An arginine on a loop of the target, a blue (type 1) copper domain-containing protein from an Actinomycetes bacterium, met the starting antibody Fv through a salt bridge, backbone hydrogen bonds and side-chain packing. Without laboratory measurements, all structures were predicted, and each effect was judged by how the prediction rated the interface.

Target sequence: MGATVIKAVPSLRFDAKTYGPVSAGDVTIGYSNEDSVRHTLILAKGDTKVPNFKLVIGKKGDVDSGTVTLEKGEYTLICDVPGHSNMRATLTVE

Starting design: VH: EVQLQQSGPELVKPGASVKISCKASGYTSTDYDMNWVKQSHGKSLEWIGDIYPDSGKTSYNQKFKARATLTVDKSSSTAYMELRSLTSEDSAVYYCVKSKLTIEPDTLEIVWGTGTTVTVSS VL: DIVMTQSPASLAVSLGQRATISCRASKSLLYAGINFVHWYQQKPGQPPKLLIYLNSKLASGVPVRFSGSGSGTDFTLNIHPVEEEDVATYYCQHDLQEPLTFGSGTKLEIK

Predicted structure:
Amino acid sequence: MGATVIKAVPSLRFDAKTYGPVSAGDVTIGYSNEDSVRHTLILAKGDTKVPNFKLVIGKKGDVDSGTVTLEKGEYTLICDVPGHSNMRATLTVE
Amino acid sequence: EVQLQQSGPELVKPGASVKISCKASGYTSTDYDMNWVKQSHGKSLEWIGDIYPDSGKTSYNQKFKARATLTVDKSSSTAYMELRSLTSEDSAVYYCVKSKLTIEPDTLEIVWGTGTTVTVSS
Amino acid sequence: DIVMTQSPASLAVSLGQRATISCRASKSLLYAGINFVHWYQQKPGQPPKLLIYLNSKLASGVPVRFSGSGSGTDFTLNIHPVEEEDVATYYCQHDLQEPLTFGSGTKLEIK
């Protein structure tokens, strides 16, 4: 399935450590804020940021979504807000 | 060294719009957030919103959302802020502010633009 | 919106002494062991520059005579010893949630 939903949850975490697998190609990612602070979502493959993709959930209850084209592989989900650097998870694309 | 050069001062009439530019130099990456900040009377600072130049994703302070539009031209490394339906309360200095978090090590870099004075007079 | 209240509005400090600037947030900025507050310095006629982020981390190139302390709702910027080049207005700012908001500023002068 080329879709996945990710939640930011207390305290500065994603709701799972791993997501997927999802099929390679266009992947729709949903992002909801169940935490009490702002969060972002970007993707990386190794040390390379996936371009043209960022989701933003500015306060509790906010939602965002976007579609990104992904190749087969393993991606890191990252919140890039200062102080959130331990907020990470993995997305597997097959 | 990163520099953010903003467009020159604007004198406009109430009800008009203004579009301010902010050109990044000395740095070609689009992996940062570009914020816009209003400074009234040389003191009060207000966050207008931000844009992620790579994707064009925006977030706005609700106070400005109806009247402000943030955009970016990636090919020229230039960010823009348009503010519509101006009143005398919009007279201020407007700054673009580049924010980048380098994650390993976890280091925050903030660069403020040169500022653009907008004067709204009848 | 989180209201950031700074005090005093201005202060005059002798060279070599300590300047203490307070910032109070209307909501705790402490979350998951981290205080989401930043400090900026704005010298006359210049744009602001970052001094301290996440309450206690010095921005690149900032001298160790600047320090941040406090937690929760009450934060302090200390400058010790005060030098001539420290004449500026200082702002606190939070980035816990949107909208990001700033304190009203504290002007430091040398007496």

Numbering is sequential along each chain. Antibody residues are marked heavy or light, and unmarked residues belong to the target. Each trial was compared with the baseline, the best design up to that point.

Trial 1 put tyrosine in place of heavy Leu101, which touched Pro82, and glutamate in place of heavy Asp106, which hydrogen-bonded to Ser85. The modelled interface improved, and both edits were kept. The tyrosine covered Val81 and Pro82 and hydrogen-bonded to the Gly83 backbone, while the glutamate disengaged and heavy Ile103 met Ser85. Fuller coverage of this loop probably outweighed the lost bond.

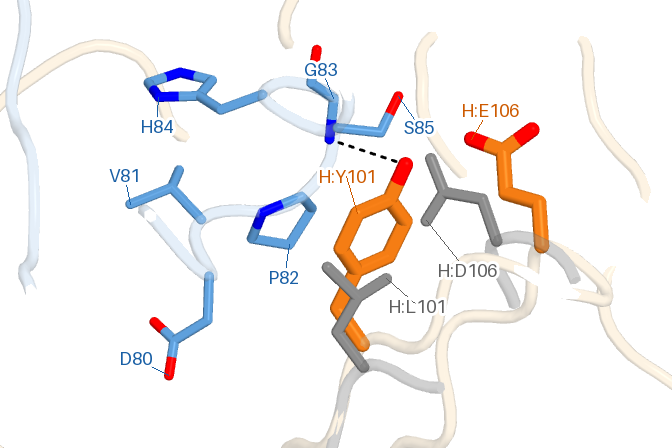
Heavy Tyr101 and Glu106 near Val81, Pro82, Gly83 and Ser85, with old side chains gray, new ones orange and target residues blue. Only one of the repeated predictions is pictured each time, with dashes for its possible hydrogen bonds; some don't hold up in repeat predictions, and the text doesn't count them.

Trial 2 tested methionine in place of heavy Asp54 (touching Pro51 and Asn52), alanine in place of heavy Tyr101 (Val81 to Gly83) and aspartate in place of light Glu98 (Gly58). The result was a predicted loss. The methionine stayed against its neighbours and the aspartate paired with Arg38, but light Asp95 lost its own bridge to that arginine. The alanine reached only Pro82, which may have contributed.

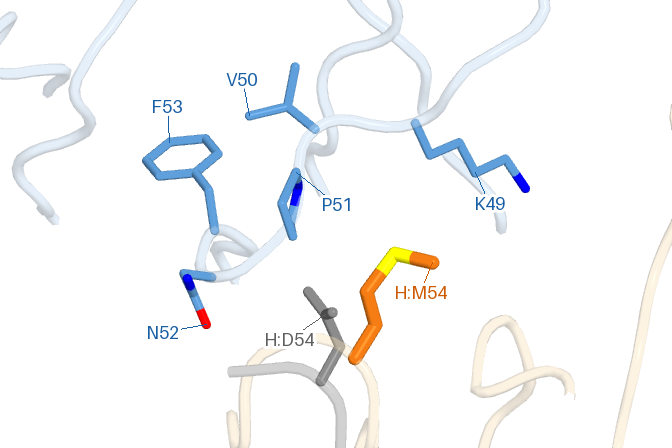
Methionine in place of heavy Asp54, beside Pro51 and Asn52.

Trial 3 introduced threonine in place of heavy Ile110 (no lasting contact), glutamate in place of light Gln97 (grazing Ser36, Arg38 and Gly58) and asparagine in place of light Glu98 (Gly58). The set was predicted to be helpful and joined the baseline. Contacts at these positions were unchanged, including the backbone hydrogen bond to Gly58, so they did not explain the gain.

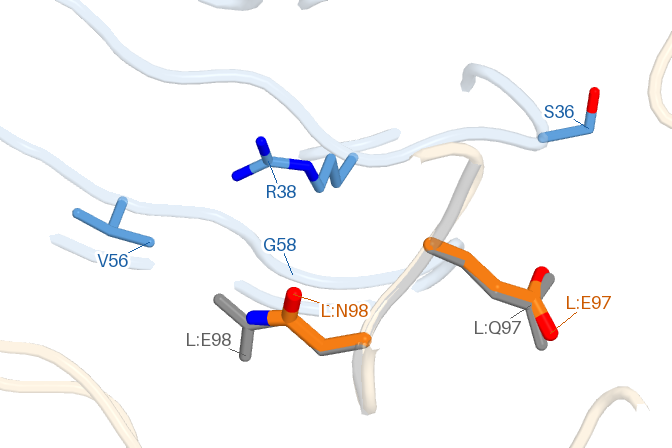
Light Glu97 and Asn98 near Ser36, Arg38 and Gly58.

Trial 4 put leucine in place of light Tyr31, which lay against Ser11, Leu12, Asp35 and Val37 and hydrogen-bonded to Asp35 and Ser36. With it came isoleucine in place of light Leu54 (Pro82, Gly83) and phenylalanine in place of light Asp95 (salt-bridged to Arg38). The modelled interface deteriorated sharply. The leucine retained only Leu12 and Val37, the isoleucine only Pro82, and the phenylalanine met Val81 and Pro82. Lost polar contacts were a likely cause, although heavy Asp50 now paired with Arg38.

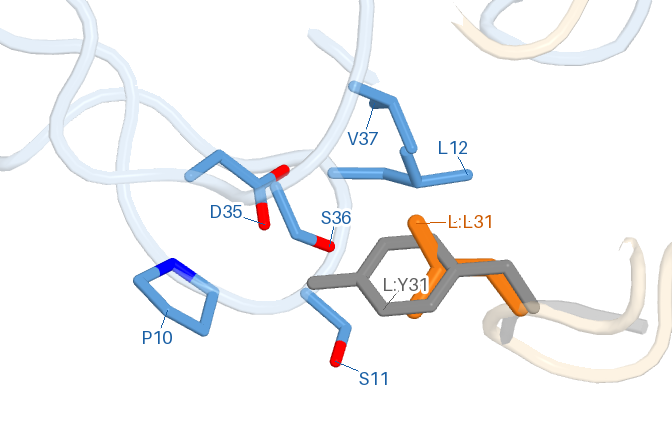
Leucine in place of light Tyr31, near Leu12, Asp35 and Val37.

Trial 5 again used leucine in place of light Tyr31, the partner of Asp35 and Ser36, now with glutamate in place of heavy Asp31 (Lys49). A large predicted loss followed. The glutamate still touched Lys49, whereas the leucine again lost Ser11, Asp35 and Ser36. This suggested, without isolating the edit, that the partly polar patch suited a ring bearing a hydroxyl.

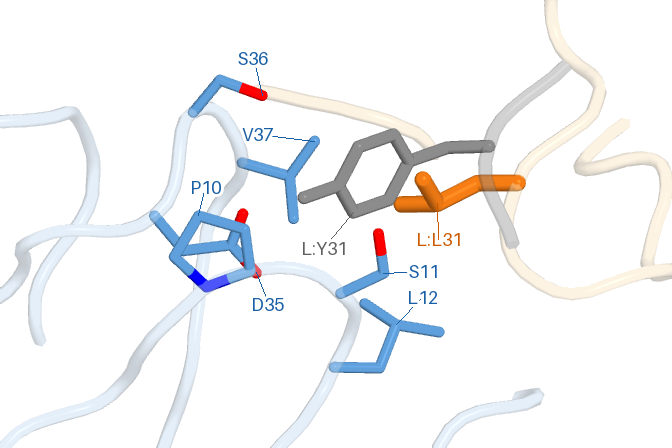
Leucine in place of light Tyr31, with Ser11, Asp35 and Ser36.

Trial 6 combined threonine in place of heavy Ser55 (Asn52, Phe53) with methionine in place of light Ala32 (Leu12). The pair was predicted to be harmful. Both kept their partners and the methionine added Ser11, but light Tyr31 traded packing against Ser11 for a hydrogen bond, and heavy Lys74 lost its bond to Asn52. The extra bulk may have disturbed neighbouring residues.

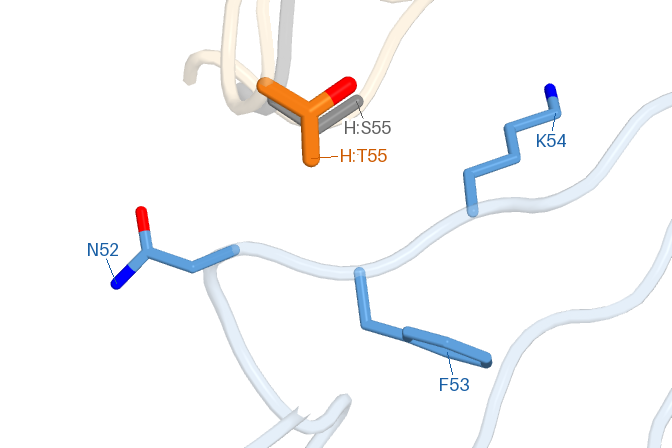
Threonine in place of heavy Ser55, beside Asn52 and Phe53.

Trial 7 tried glutamate in place of heavy Asp33 (salt-bridged to Lys54, near Asp80), glutamine in place of heavy Tyr101 (Val81 to Gly83) and phenylalanine in place of light Glu97 (marginal contacts). The predicted loss was large. The phenylalanine found Val37, but the binder shifted and both new heavy residues only brushed the target. Losing the salt bridge and the loop packing together was probably costly.

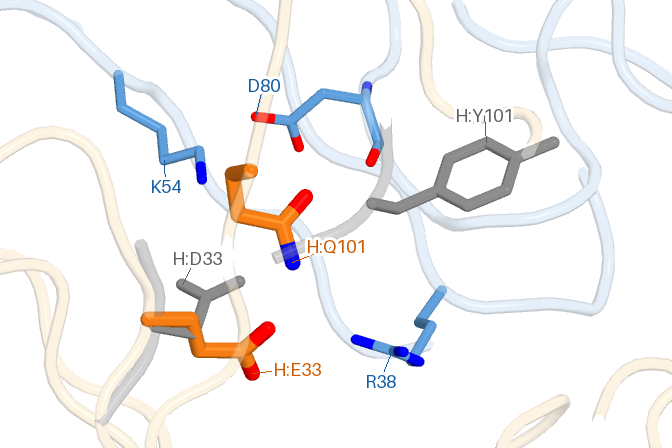
Heavy Gln101 and Glu33 near Arg38, Lys54 and Asp80, with the old binder overlaid on the new pose.

Trial 8 put leucine in place of heavy Tyr52 (Lys49, Lys54), asparagine in place of heavy Asp54 (Lys49, Pro51, Asn52) and aspartate in place of light Asn98 (Gly58). Together they were predicted to be very harmful. The leucine kept only Lys54 and the asparagine only Asn52. Lys49 thus lost a hydrogen bond and a salt bridge, which the aspartate's new pairing with Arg38 apparently could not offset.

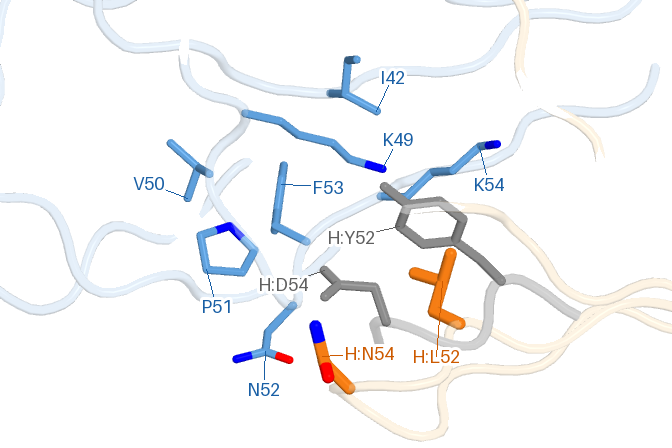
Heavy Leu52 and Asn54 near Lys49, Asn52 and Lys54.

Trial 9 tested arginine in place of heavy Ser55 (Asn52, Phe53) and valine in place of light Leu96 (Val37 and the Arg38 backbone). The modelled interface deteriorated markedly. The arginine bonded to Asp64 and the backbones of Lys54 and Ser65, but heavy Tyr52 left Lys49. The shorter valine scarcely reached Val37 and lost the backbone hydrogen bond. The new polar contacts seemed a poor exchange for the old ones.

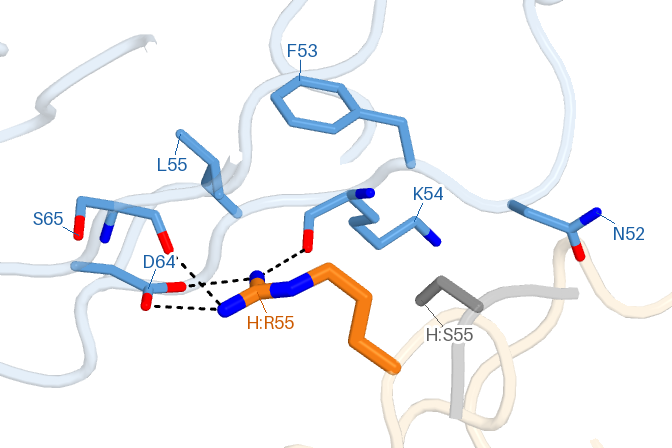
Arginine in place of heavy Ser55, with Lys54, Asp64 and Ser65.

Trial 10 paired glutamate in place of heavy Asp54 (Lys49, Pro51, Asn52) with asparagine in place of light Leu100 (Arg38). This brought a large predicted loss. The glutamate preserved the old contacts, while the asparagine left Arg38, heavy Ser55 left Phe53 and heavy Lys57 left Val56. Looser packing may have mattered, but hardly explained the size of the effect.

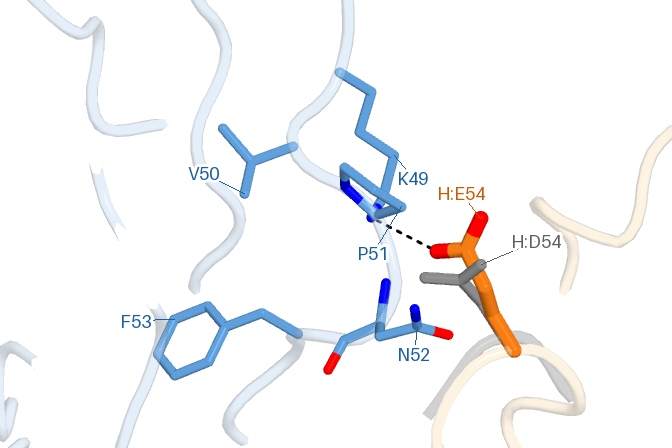
Glutamate in place of heavy Asp54, beside Lys49, Pro51 and Asn52.

Trial 11 introduced alanine in place of light Leu54 (Pro82, Gly83), glutamate in place of light Leu96 (Val37, Arg38) and methionine in place of light Leu100 (Arg38). The combination was predicted to be strongly harmful. The alanine lost contact, the methionine only grazed Arg38, and the glutamate kept its partners. Uncovering Pro82 and setting a charge against nonpolar Val37 were both plausible costs.

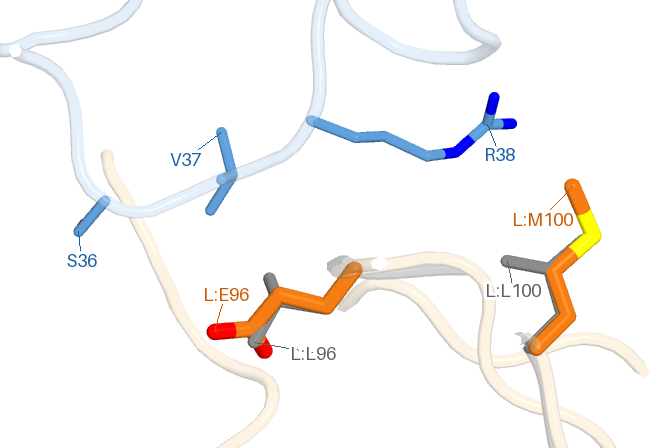
Light Glu96 and Met100 near Ser36, Val37 and Arg38.

Trial 12 put valine in place of heavy Pro53, valine in place of heavy Ser99 and isoleucine in place of light Val37, none of which touched the target consistently. There was a predicted gain, and all were carried forward. The new residues made no lasting contact either, while heavy Asp54 left Pro51 and heavy Asp31 replaced it as the salt-bridge partner of Lys49. Altered loop shape or internal packing was possible, but the contacts offered no clear reason.

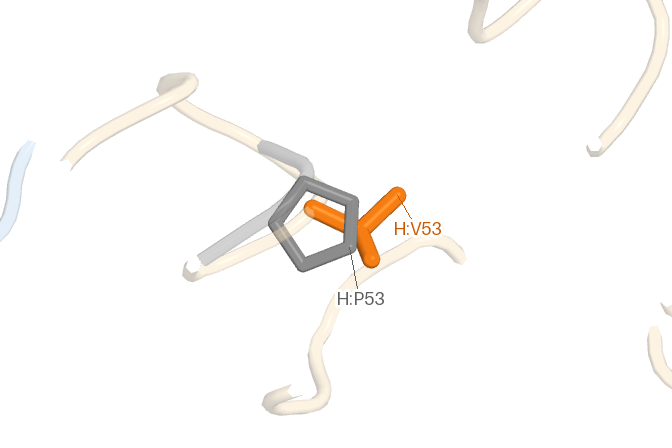
Valine in place of heavy Pro53, with no target residue close enough to draw.

Trial 13 tried tyrosine in place of heavy Asp31 (Lys49), valine in place of heavy Lys57 (Lys54, Leu55, Asp64) and threonine in place of heavy Tyr101 (Val81 to Gly83). The edits were predicted to be harmless but no better, and the baseline stood. Salt bridges to Lys49 and Asp64 disappeared. In a shifted pose, however, the threonine hydrogen-bonded to Lys49 and touched Asp80, and heavy Ile103 met Asp47, Lys49 and Ile78, perhaps compensating.

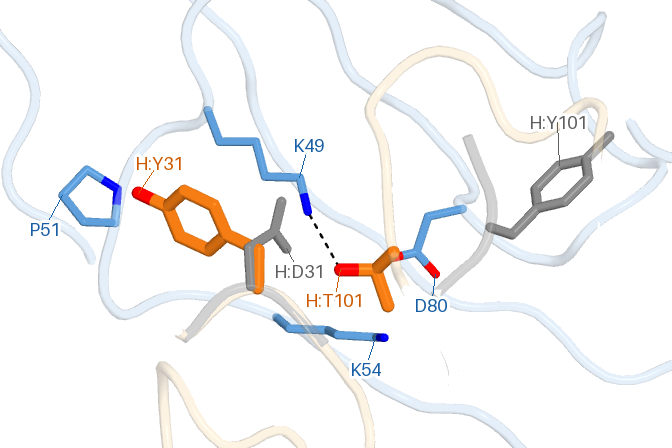
Heavy Thr101 and Tyr31 near Lys49 and Asp80, with the old binder overlaid on the new pose.

Trial 14 combined tyrosine in place of heavy Leu108 (Pro82), glycine in place of light Leu54 (Pro82, Gly83) and tyrosine in place of light Leu100 (by then only grazing Arg38). The modelled interface deteriorated severely. Heavy Tyr108 kept Pro82 and light Tyr100 hydrogen-bonded to Arg38, but the glycine had no side chain to cover Pro82 and Gly83, a likely part of the loss.

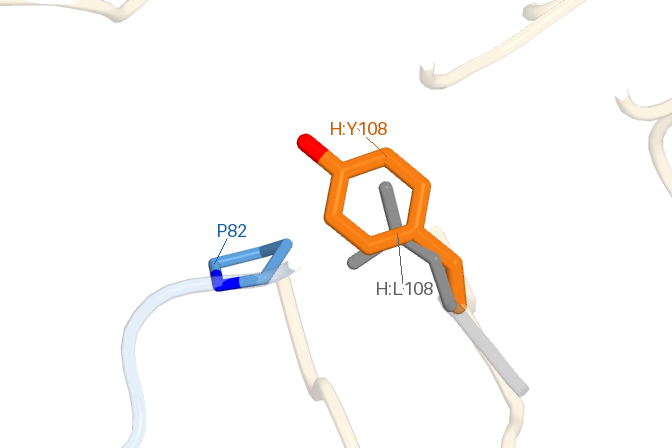
Tyrosine in place of heavy Leu108, beside Pro82.

Trial 15 tested asparagine in place of heavy Ser55 (Asn52, Phe53), threonine in place of heavy Ile103 (Ser85) and serine in place of light Phe36 (His84). A predicted loss resulted. The asparagine exchanged Phe53 for a hydrogen bond to the Lys54 backbone, and the threonine stayed on Ser85. The serine fell short of His84, so the missing aromatic packing may have contributed.

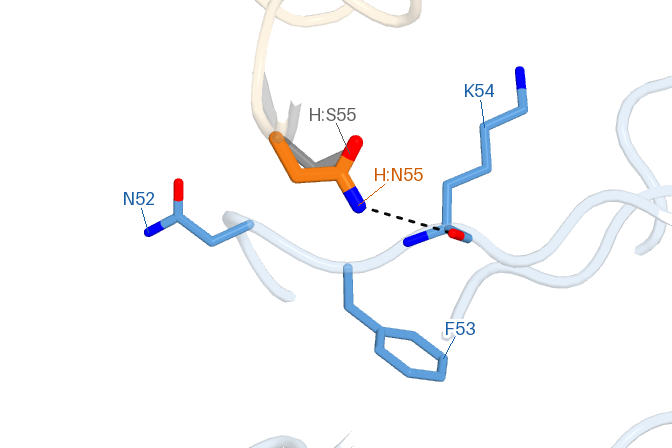
Asparagine in place of heavy Ser55, with Asn52, Phe53 and Lys54.

Trial 16 put glycine in place of heavy Ser55 (Asn52, Phe53), arginine in place of heavy Ile103 (Ser85) and tyrosine in place of light Ala32 (Leu12). These were predicted to be harmful. The glycine nearly lost contact, and the tyrosine took over Ser11 from light Tyr31. The arginine reached Ile78 and the Ser85 backbone but lay near Arg88, where repulsion was a possible penalty.

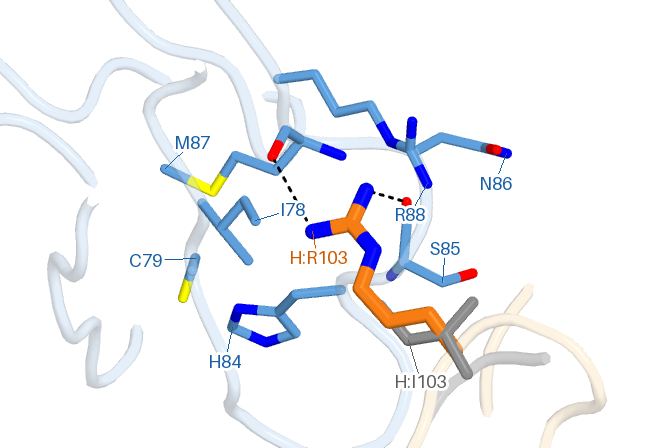
Arginine in place of heavy Ile103, near Ile78, Ser85 and Arg88.

Trial 17 introduced phenylalanine in place of heavy Tyr52 (Lys49, Lys54), lysine in place of heavy Ile103 (Ser85) and phenylalanine in place of heavy Leu108 (Pro82). The modelled interface deteriorated. Each position kept its packing, but heavy Phe52 lacked the hydroxyl that had bonded to Lys49, and heavy Ser55 left Phe53. Either change could have played a part.

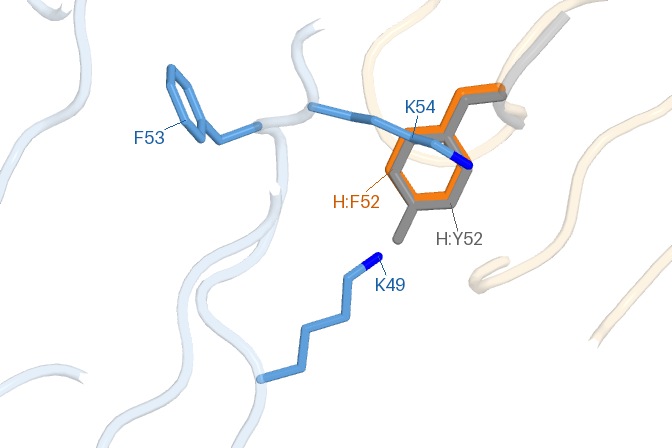
Phenylalanine in place of heavy Tyr52, beside Lys49 and Lys54.

The best design was the baseline from trial 12, with a confidently modelled interface and a large predicted gain over the start. It carried heavy Val53, Val99, Tyr101, Glu106 and Thr110, and light Ile37, Glu97 and Asn98.

Final design: VH: EVQLQQSGPELVKPGASVKISCKASGYTSTDYDMNWVKQSHGKSLEWIGDIYVDSGKTSYNQKFKARATLTVDKSSSTAYMELRSLTSEDSAVYYCVKVKYTIEPETLETVWGTGTTVTVSS VL: DIVMTQSPASLAVSLGQRATISCRASKSLLYAGINFIHWYQQKPGQPPKLLIYLNSKLASGVPVRFSGSGSGTDFTLNIHPVEEEDVATYYCQHDLENPLTFGSGTKLEIK

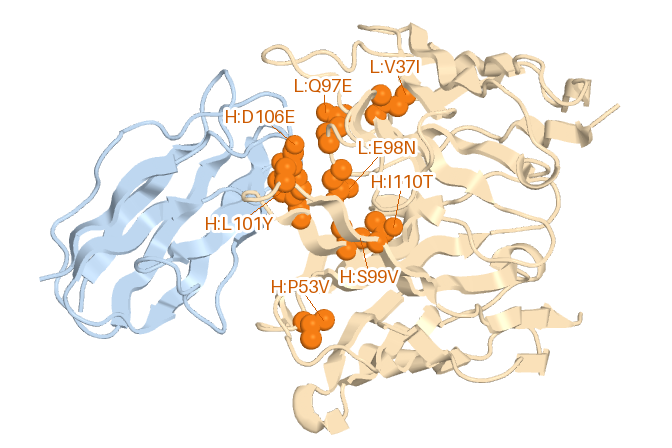
The whole final complex, with the target pale blue, the binder pale orange and side chains that differ from the start as orange spheres.

Because edits always came in groups, preferences at single positions remained inferences. The predictions favored aromatic and aliphatic cover for the loop from Val81 to Ser85, supplied by heavy Tyr101, Ile103 and Leu108 and light Ile34, Phe36 and Leu54. They favored tyrosines that both packed and hydrogen-bonded, with light Tyr31 at Asp35 and Ser36 and heavy Tyr52 at Lys49. Acidic partners suited the basic residues, light Asp95 for Arg38 and heavy Asp33 for Lys54, while light Leu96 held Val37 and the Arg38 backbone, and heavy Asp54 and Ser55 provided short polar side chains beside Asn52. Gains also came from edits with little direct contact. The predictions disfavored sets that shrank light Tyr31, Phe36 or Leu54, enlarged light Ala32, replaced heavy Tyr52, Asp54 or Ser55 or light Leu100, or put a positive charge at heavy position 103, even when new salt bridges or hydrogen bonds appeared.